# Reading the interface between a nanobody and a hydrolase

The target is a hydrolase, and the surface this nanobody covers is a patch of loops and neighboring helices that mixes aromatic, aliphatic and polar side chains. All structures and effects on binding described here come from a prediction model, not from laboratory measurement.

Target sequence: MATLRAPRPERATSMPERIYLAGPMSPASFGLSEAPSDWDWNHPAFNRLAAQYRAQGYEVVNPAELDAEAGDVGDLEWHEYLRRDIKVLADCTRIVMLPGWHNSKGARLEHYIASELGFEVDYL

Starting nanobody: EVQLVESGGGLVQPGRSLTLSCAASGFTISNVAMGWYRQAPGKQRELVAAINGWITYYADSVKGRFTISRDNAKNSIYLQMNSLRPEDTALYYCAAHDMDLNETYWGQGTQVTVSS

Co-folded model of the target and the binder:
């Protein structure tokens, strides 16, 4: 019995490196029960890192930018933020853990999911 | 056994500086949110400064005068207090927040008295 056709090898293409940034944002990640009036949700640290990785040629998913696109920070319930973030995390191949991520419920969950998905994991 | 031990308090003249230290044992501070609180006689305990990773927070009353820092090799945090005022007189506590247990651990406190 002859095999009529072998699959043609596809030209190898790499997926773009797409980095997800994870780390503490909320006052609770710092042991605070309420946000002080000048709380910045750690956005400057996220935005600085996103710029650094993009300058190196990476695509970056930055949760601080996702929050800004959604409008007012804090308008969504926790599970709505989580659902949004899981959807975009699944399209990444690398996760970068900002310092203090152990004390962030969201960052720990993202770390667990990324690890199970076989991501490259960087610890800052 | 989690322990937080503060040291470095004392009596100082207004305008002088002090450095408080908090040595932690029973856990590693590198990934834990930590802070300094103070309680003056007749007042409620208030947050002075907090640190998690690279991020610091300061109460408005101490901004520009106090600096919180972390030394992971010594498993300790510090509070550098400059330009001390009589209203900074209080018992200063080190605290650590454990998210896994949803608990806050407290040190015994160290007294800072700013007086002529």
């Amino acid at each position: 019995m002859a095999t009529l056709r072998a699959p043609r090898p596809e030209r190898a293409t790499s997926m773009p490196e797409r980095i997800y940034l994870a780390g503490p944002m909320s006052p609770a990640s710092f042991g605070l029960s309420e946000a002080p009036s000048d709380w910045d949700w750690n956005h400057p640290a996220f935005n600085r890192l996103a710029a650094q990785y993009r300058a190196q040629g990476y695509e970056v998913v930055n949760p601080a930018e996702l929050d800004a696109e959604a409008g007012d920070v804090g308008d969504l319930e926790w599970h709505e933020y989580l659902r949004r973030d899981i959807k975009v995390l699944a399209d990444c191949t690398r996760i970068v853990m900002l310092p203090g991520w152990h004390n962030s419920k969201g960052a720990r969950l993202e770390h667990y999911i990324a690890s199970e998905l076989g991501f490259e994991v960087d610890y800052l | 056994e989690v322990q937080l031990v503060e040291s470095g308090g004392g009596l100082v003249q207004p305008g002088r500086s002090l450095t408080l230290s908090c040595a932690a044992s029973g856990f590693t501070i590198s990934n834990v949110a930590m802070g300094w609180y103070r309680q003056a006689p007749g007042k409620q305990r208030e947050l002075v400064a907090a640190i998690n990773g690279w991020i610091t927070y300061y109460a408005d009353s101490v901004k520009g005068r106090f600096t919180i820092s972390r030394d992971n090799a010594k498993n300790s945090i510090y509070l550098q207090m400059n330009s001390l005022r009589p209203e900074d007189t209080a018992l200063y506590y080190c605290a650590a927040h454990d998210m896994d247990l949803n608990e806050t651990y407290w040190g015994q406190g160290t007294q800072v008295t700013v007086s002529s």

Residues are numbered sequentially along each chain, not by an antibody scheme. Every mutation is in the binder and is made on the running best, initially the starting nanobody.

## Round 1: A33G

Problem. A33 lies in CDR1, and its contacts are unknown because the starting design cannot be placed reliably on the target. Would A33G likely compromise the binder's hold?

Solution. Yes, the predicted hold is weaker. The variant cannot be placed either, so no contacts explain the result, though glycine may make the backbone too flexible.

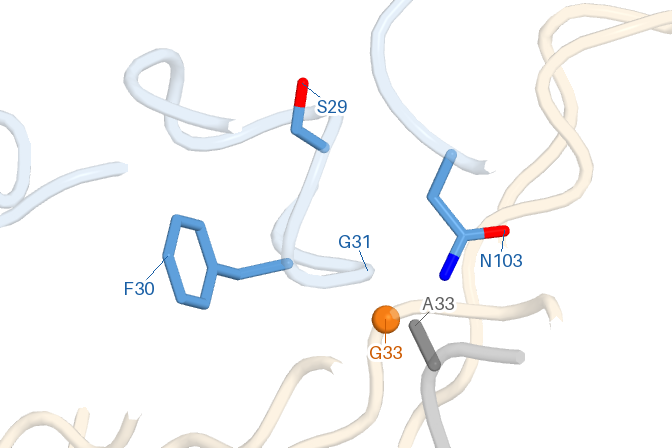
A33G, with the old side chain in gray, the new residue in orange, and target S29, F30, G31 and N103 in blue. The close-ups each come from a single predicted structure, whose polar contacts are dashed; some don't hold up in repeat predictions, and the text doesn't count them.

## Round 2: N31F

Problem. N31, also in CDR1, likewise has no assignable contacts. Could N31F weaken the interaction?

Solution. Unlikely; it is predicted to strengthen it, and the variant becomes the running best. The binder now takes a definite position, with F31 against target H102. The phenyl ring plausibly offers histidine a broader packing surface than a small amide does.

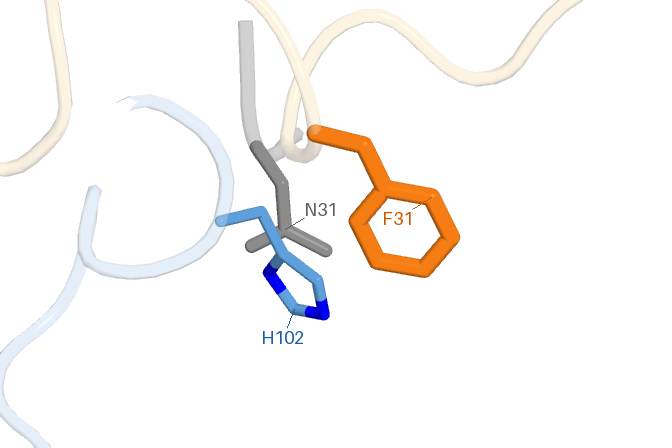
N31F beside target H102.

## Round 3: W54M + M99Y

Problem. W54 in CDR2 rests on target P99. M99 in CDR3 lies against target N103, S104 and K105, with a backbone hydrogen bond to N103. Determine whether W54M + M99Y retains, exceeds, or falls short of the binding of the running best.

Solution. It falls far short in the prediction, with no dependable placement. Losing a broad ring at 54 or crowding a rigid one into 99 could be responsible; this round cannot separate them.

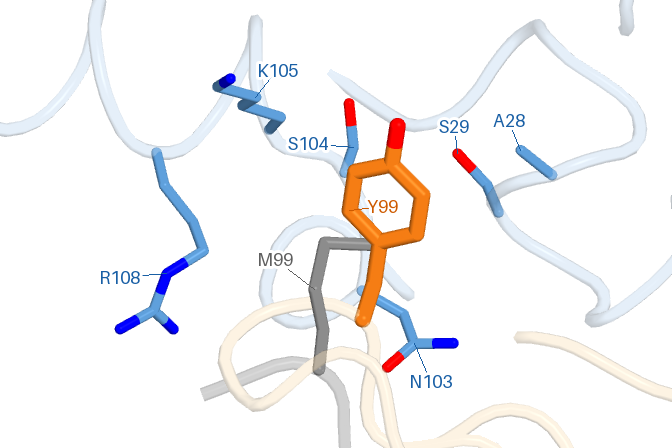
M99Y with target N103, S104, K105 and R108.

## Round 4: A33V

Problem. In the running best, A33 touches target F30. Would A33V likely compromise the hold?

Solution. Yes, severely, according to the model, which no longer settles on a binding position. Since glycine also does worse, alanine may be just the size this site accepts, with no room for valine's branch.

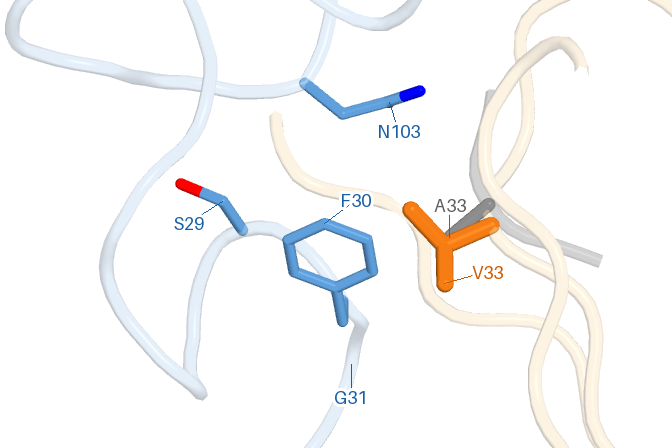
A33V near target S29, F30, G31 and N103.

## Round 5: Y57S

Problem. Y57 in CDR2 lies against target L32, P36 and W39. Could Y57S weaken the interaction?

Solution. Yes, a large weakening is predicted, and the binder's position becomes uncertain. Serine is probably too short and polar to cover these three nonpolar residues.

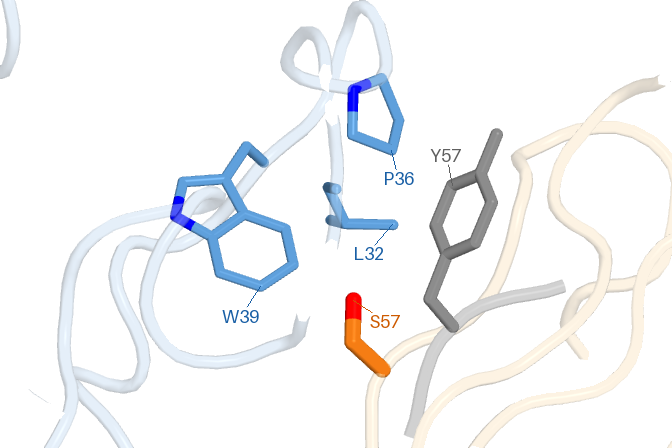
Y57S with target L32, P36 and W39.

## Round 6: H97N

Problem. H97 in CDR3 only grazes target S29 and N103. Does H97N retain, exceed, or fall short of the binding of the running best?

Solution. It retains about the same predicted binding and is not carried forward. N97 meets target G31 and makes hydrogen bonds to N103, one involving backbone. These may only repay the cost of taking polar groups out of water.

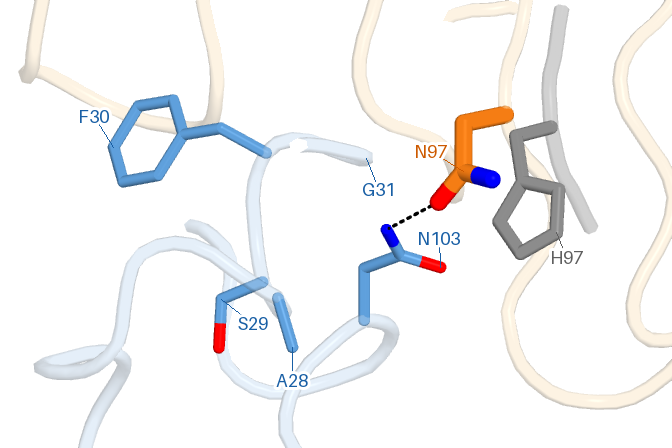
H97N among target S29, G31 and N103.

## Round 7: V32Y

Problem. V32 in CDR1 makes only glancing contact with target N103. Would V32Y likely compromise the hold?

Solution. Unlikely; the modelled hold tightens greatly, giving a new running best. Y32 itself still only brushes N103, but binder F31 gains a backbone hydrogen bond to that residue, and binder N52 now packs against it and hydrogen-bonds to it. Meanwhile binder M99 loses its backbone bond to N103 and its contact with target S104. Tyrosine seems to act indirectly, perhaps by repositioning the surrounding loops.

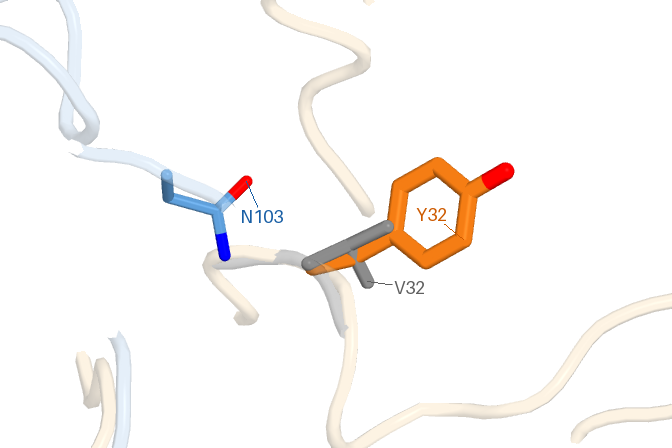
V32Y beside target N103.

## Round 8: Y57F

Problem. Y57 now contacts target F30 as well as L32, P36 and W39. Could Y57F, which removes just the hydroxyl, weaken the interaction?

Solution. Yes, it is expected to weaken it. F57 keeps the same partners, although binder I55 loses touch with target M25. The hydroxyl may help seat CDR2, but the contacts at 57 do not explain the difference.

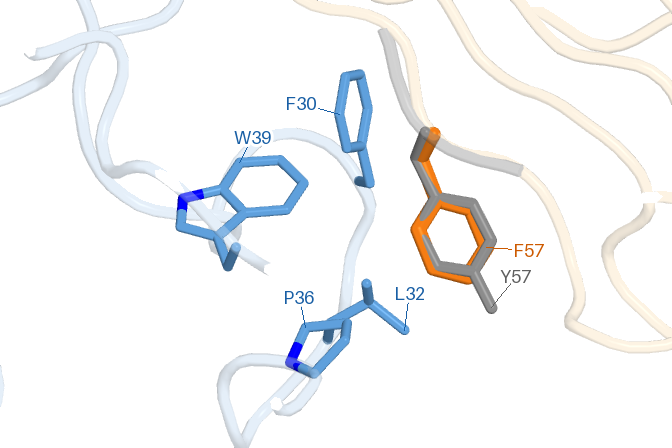
Y57F with target F30, L32, P36 and W39.

## Round 9: F31W + N52F

Problem. F31 touches target H102 and makes a backbone hydrogen bond to N103. N52 in CDR2 nestles among target F30, G100 and N103, hydrogen-bonding to N103 and the G100 backbone. Determine how F31W + N52F compares with the running best.

Solution. Its computed binding falls far short, and no reliable complex emerges. Phenylalanine cannot replace the hydrogen bonds of the N52 amide, a likely cause, though the larger ring at 31 may also interfere.

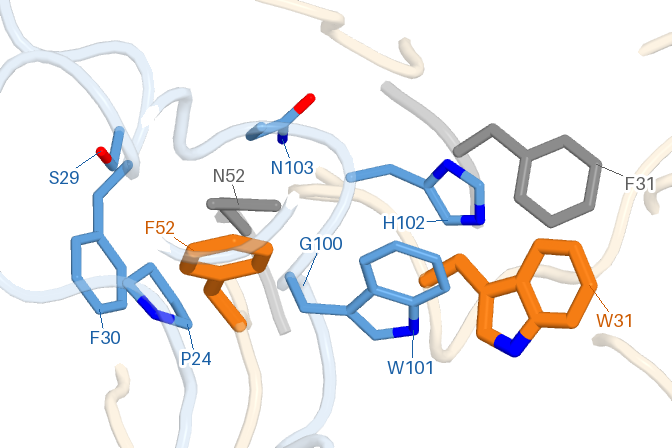
F31W + N52F with target F30, G100, H102 and N103.

## Round 10: Y32W + Y57L

Problem. Y32 skims target N103, while Y57 covers target F30, L32, P36 and W39. Would Y32W + Y57L likely compromise the hold?

Solution. Yes, the predicted loss is large. L57 keeps F30 and W39 but misses L32 and P36, and W32 still only skims N103. Binder F31 and N52 lose their hydrogen bonds to N103, and A33 leaves target S29. Binder H97 and M99 gain backbone bonds to N103, and H97 reaches target G31. Both reduced coverage and shifted loops may contribute, so neither mutation takes the blame alone.

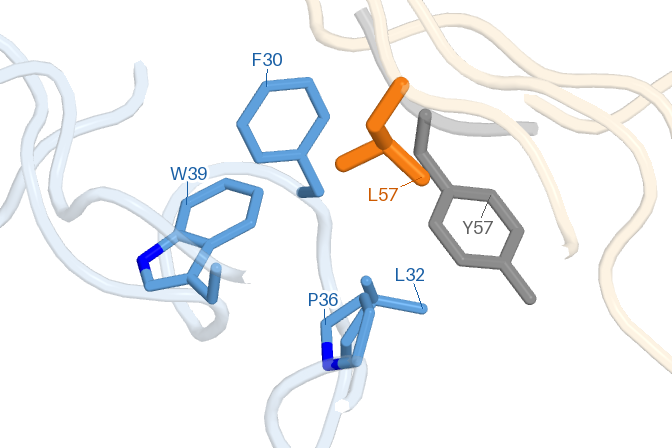
Y57L with target F30, L32, P36 and W39.

## Round 11: I55E

Problem. I55 in CDR2 sits among target P24, M25, F30, W39 and N42. Could I55E weaken the interaction?

Solution. Yes, the modelled interaction is far weaker, with no clear binding position. Burying a carboxylate in this mostly nonpolar pocket probably costs too much.

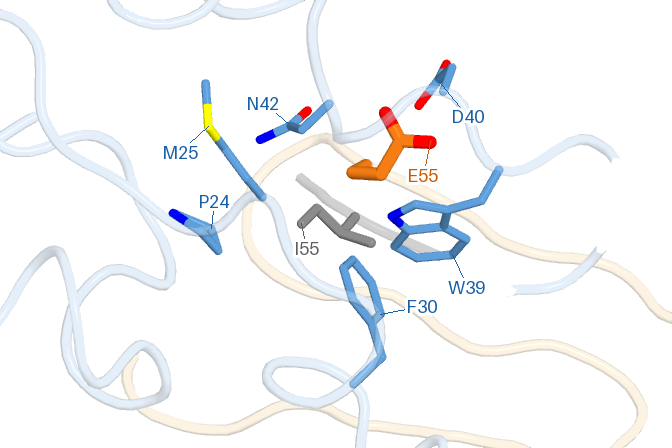
I55E among target P24, M25, F30, W39 and N42.

## Round 12: I29V + H97R

Problem. I29 in CDR1 has no consistent target contact, and H97 lightly touches target S29 and N103. Determine whether I29V + H97R retains, exceeds, or falls short of the binding of the running best.

Solution. It exceeds it in the prediction, and both mutations are carried forward. R97 hydrogen-bonds to the backbone of target S29 and lies along F30 and G31, while V29 still has no steady partner. Arginine's reach is a plausible explanation, but neither mutation is tested alone.

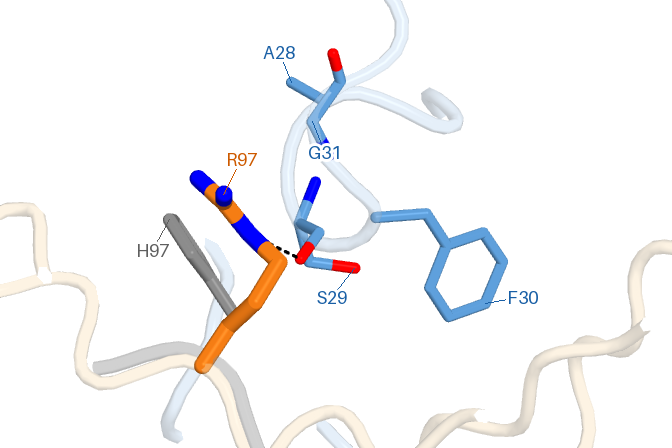
H97R with target A28, S29, F30 and G31.

## Round 13: N52E + D100N

Problem. N52 hydrogen-bonds to target G100 and N103, and D100 in CDR3 forms a salt bridge with target R108. Would N52E + D100N likely compromise the hold?

Solution. Yes, the computed hold is far poorer, and the binder cannot be placed with confidence. Glutamate lacks the amide's hydrogen-bond donor, and asparagine at 100 lacks the charge for a salt bridge. Either loss could matter.

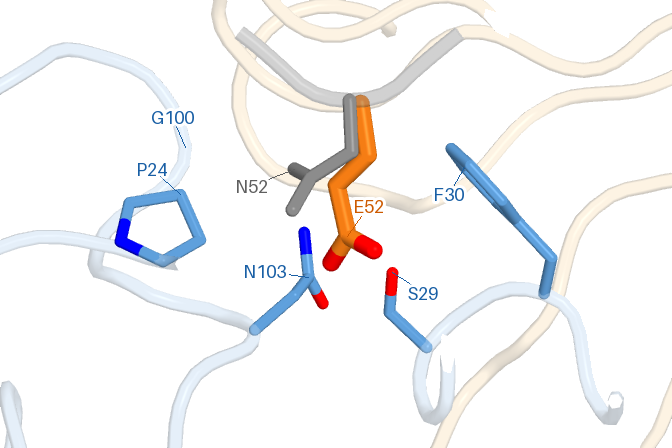
N52E, overlaid on the earlier design's pose, with target F30, G100 and N103.

## Round 14: A50K

Problem. A50 in CDR2 rests against target F30. Could A50K weaken the interaction?

Solution. Yes, it is predicted to weaken it sharply, leaving no well-defined complex. A long, charged lysine probably cannot fit where a methyl group meets the ring.

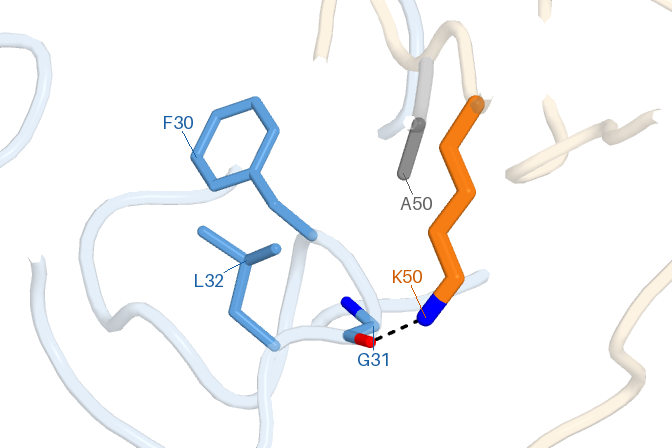
A50K near target F30, G31 and L32.

## Round 15: W54G

Problem. W54 now spans target A45, L49, L98, P99 and L124. Does W54G retain, exceed, or fall short of the binding of the running best?

Solution. Its expected binding falls far short, with no trustworthy placement. Removing the indole presumably leaves this broad hydrophobic patch uncovered.

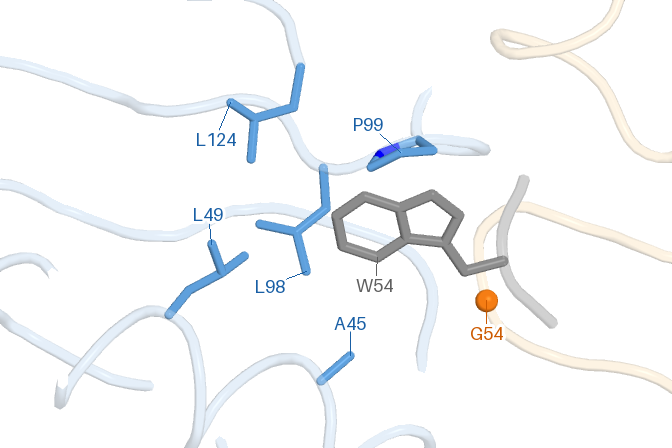
W54G with target A45, L49, L98, P99 and L124.

## Round 16: N52E

Problem. N52 still touches target F30 and hydrogen-bonds to G100 and N103. Would N52E alone, with binder D100 intact, likely compromise the hold?

Solution. Yes, the predicted hold drops steeply, and the binding position is again unresolved. Glutamate is longer, charged and unable to donate a hydrogen bond to a backbone carbonyl, which probably disrupts this polar site. N52E is thus enough to account for round 13, and the effect of D100N remains unknown.

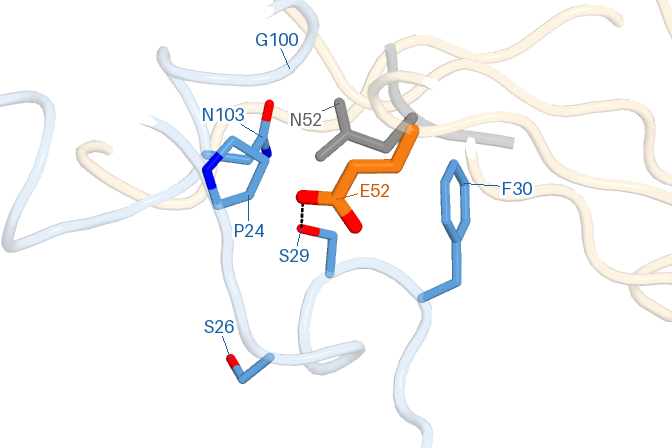
N52E among target S29, F30, G100 and N103.

## What this target wants from a binder

The overall best is the round 12 design, carrying I29V + N31F + V32Y + H97R. It is predicted to bind far better than the start, with a confidently modelled interface.

Final sequence: EVQLVESGGGLVQPGRSLTLSCAASGFTVSFYAMGWYRQAPGKQRELVAAINGWITYYADSVKGRFTISRDNAKNSIYLQMNSLRPEDTALYYCAARDMDLNETYWGQGTQVTVSS

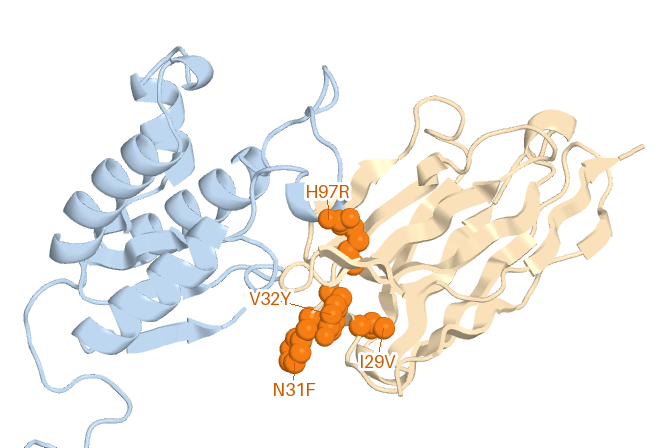
The whole final complex, with the target in pale blue, the binder in pale orange, and side chains that differ from the start as orange spheres.

The predictions favor hydrophobic coverage from CDR2: tryptophan at 54 over the patch around target L98 and P99, isoleucine at 55 beside target M25 and W39, and tyrosine at 57 across target F30, L32, P36 and W39. Alanines at binder 33 and 50 appear to leave room for target F30.

Around target G100, H102 and N103, they favor a short amide at binder 52, phenylalanine at 31 and a supporting tyrosine at 32. Arginine at 97, favored together with valine at 29, reaches the target backbone. Binder M99 touches target N103, and salt bridges join binder D100 to target R108 and framework K63 to target D38, though no round isolates their worth.

The predictions argue against charge at binder 50, 52 or 55, against either shrinking or enlarging A33, and against trimming the aromatic side chains at 54 and 57, even by the hydroxyl of Y57.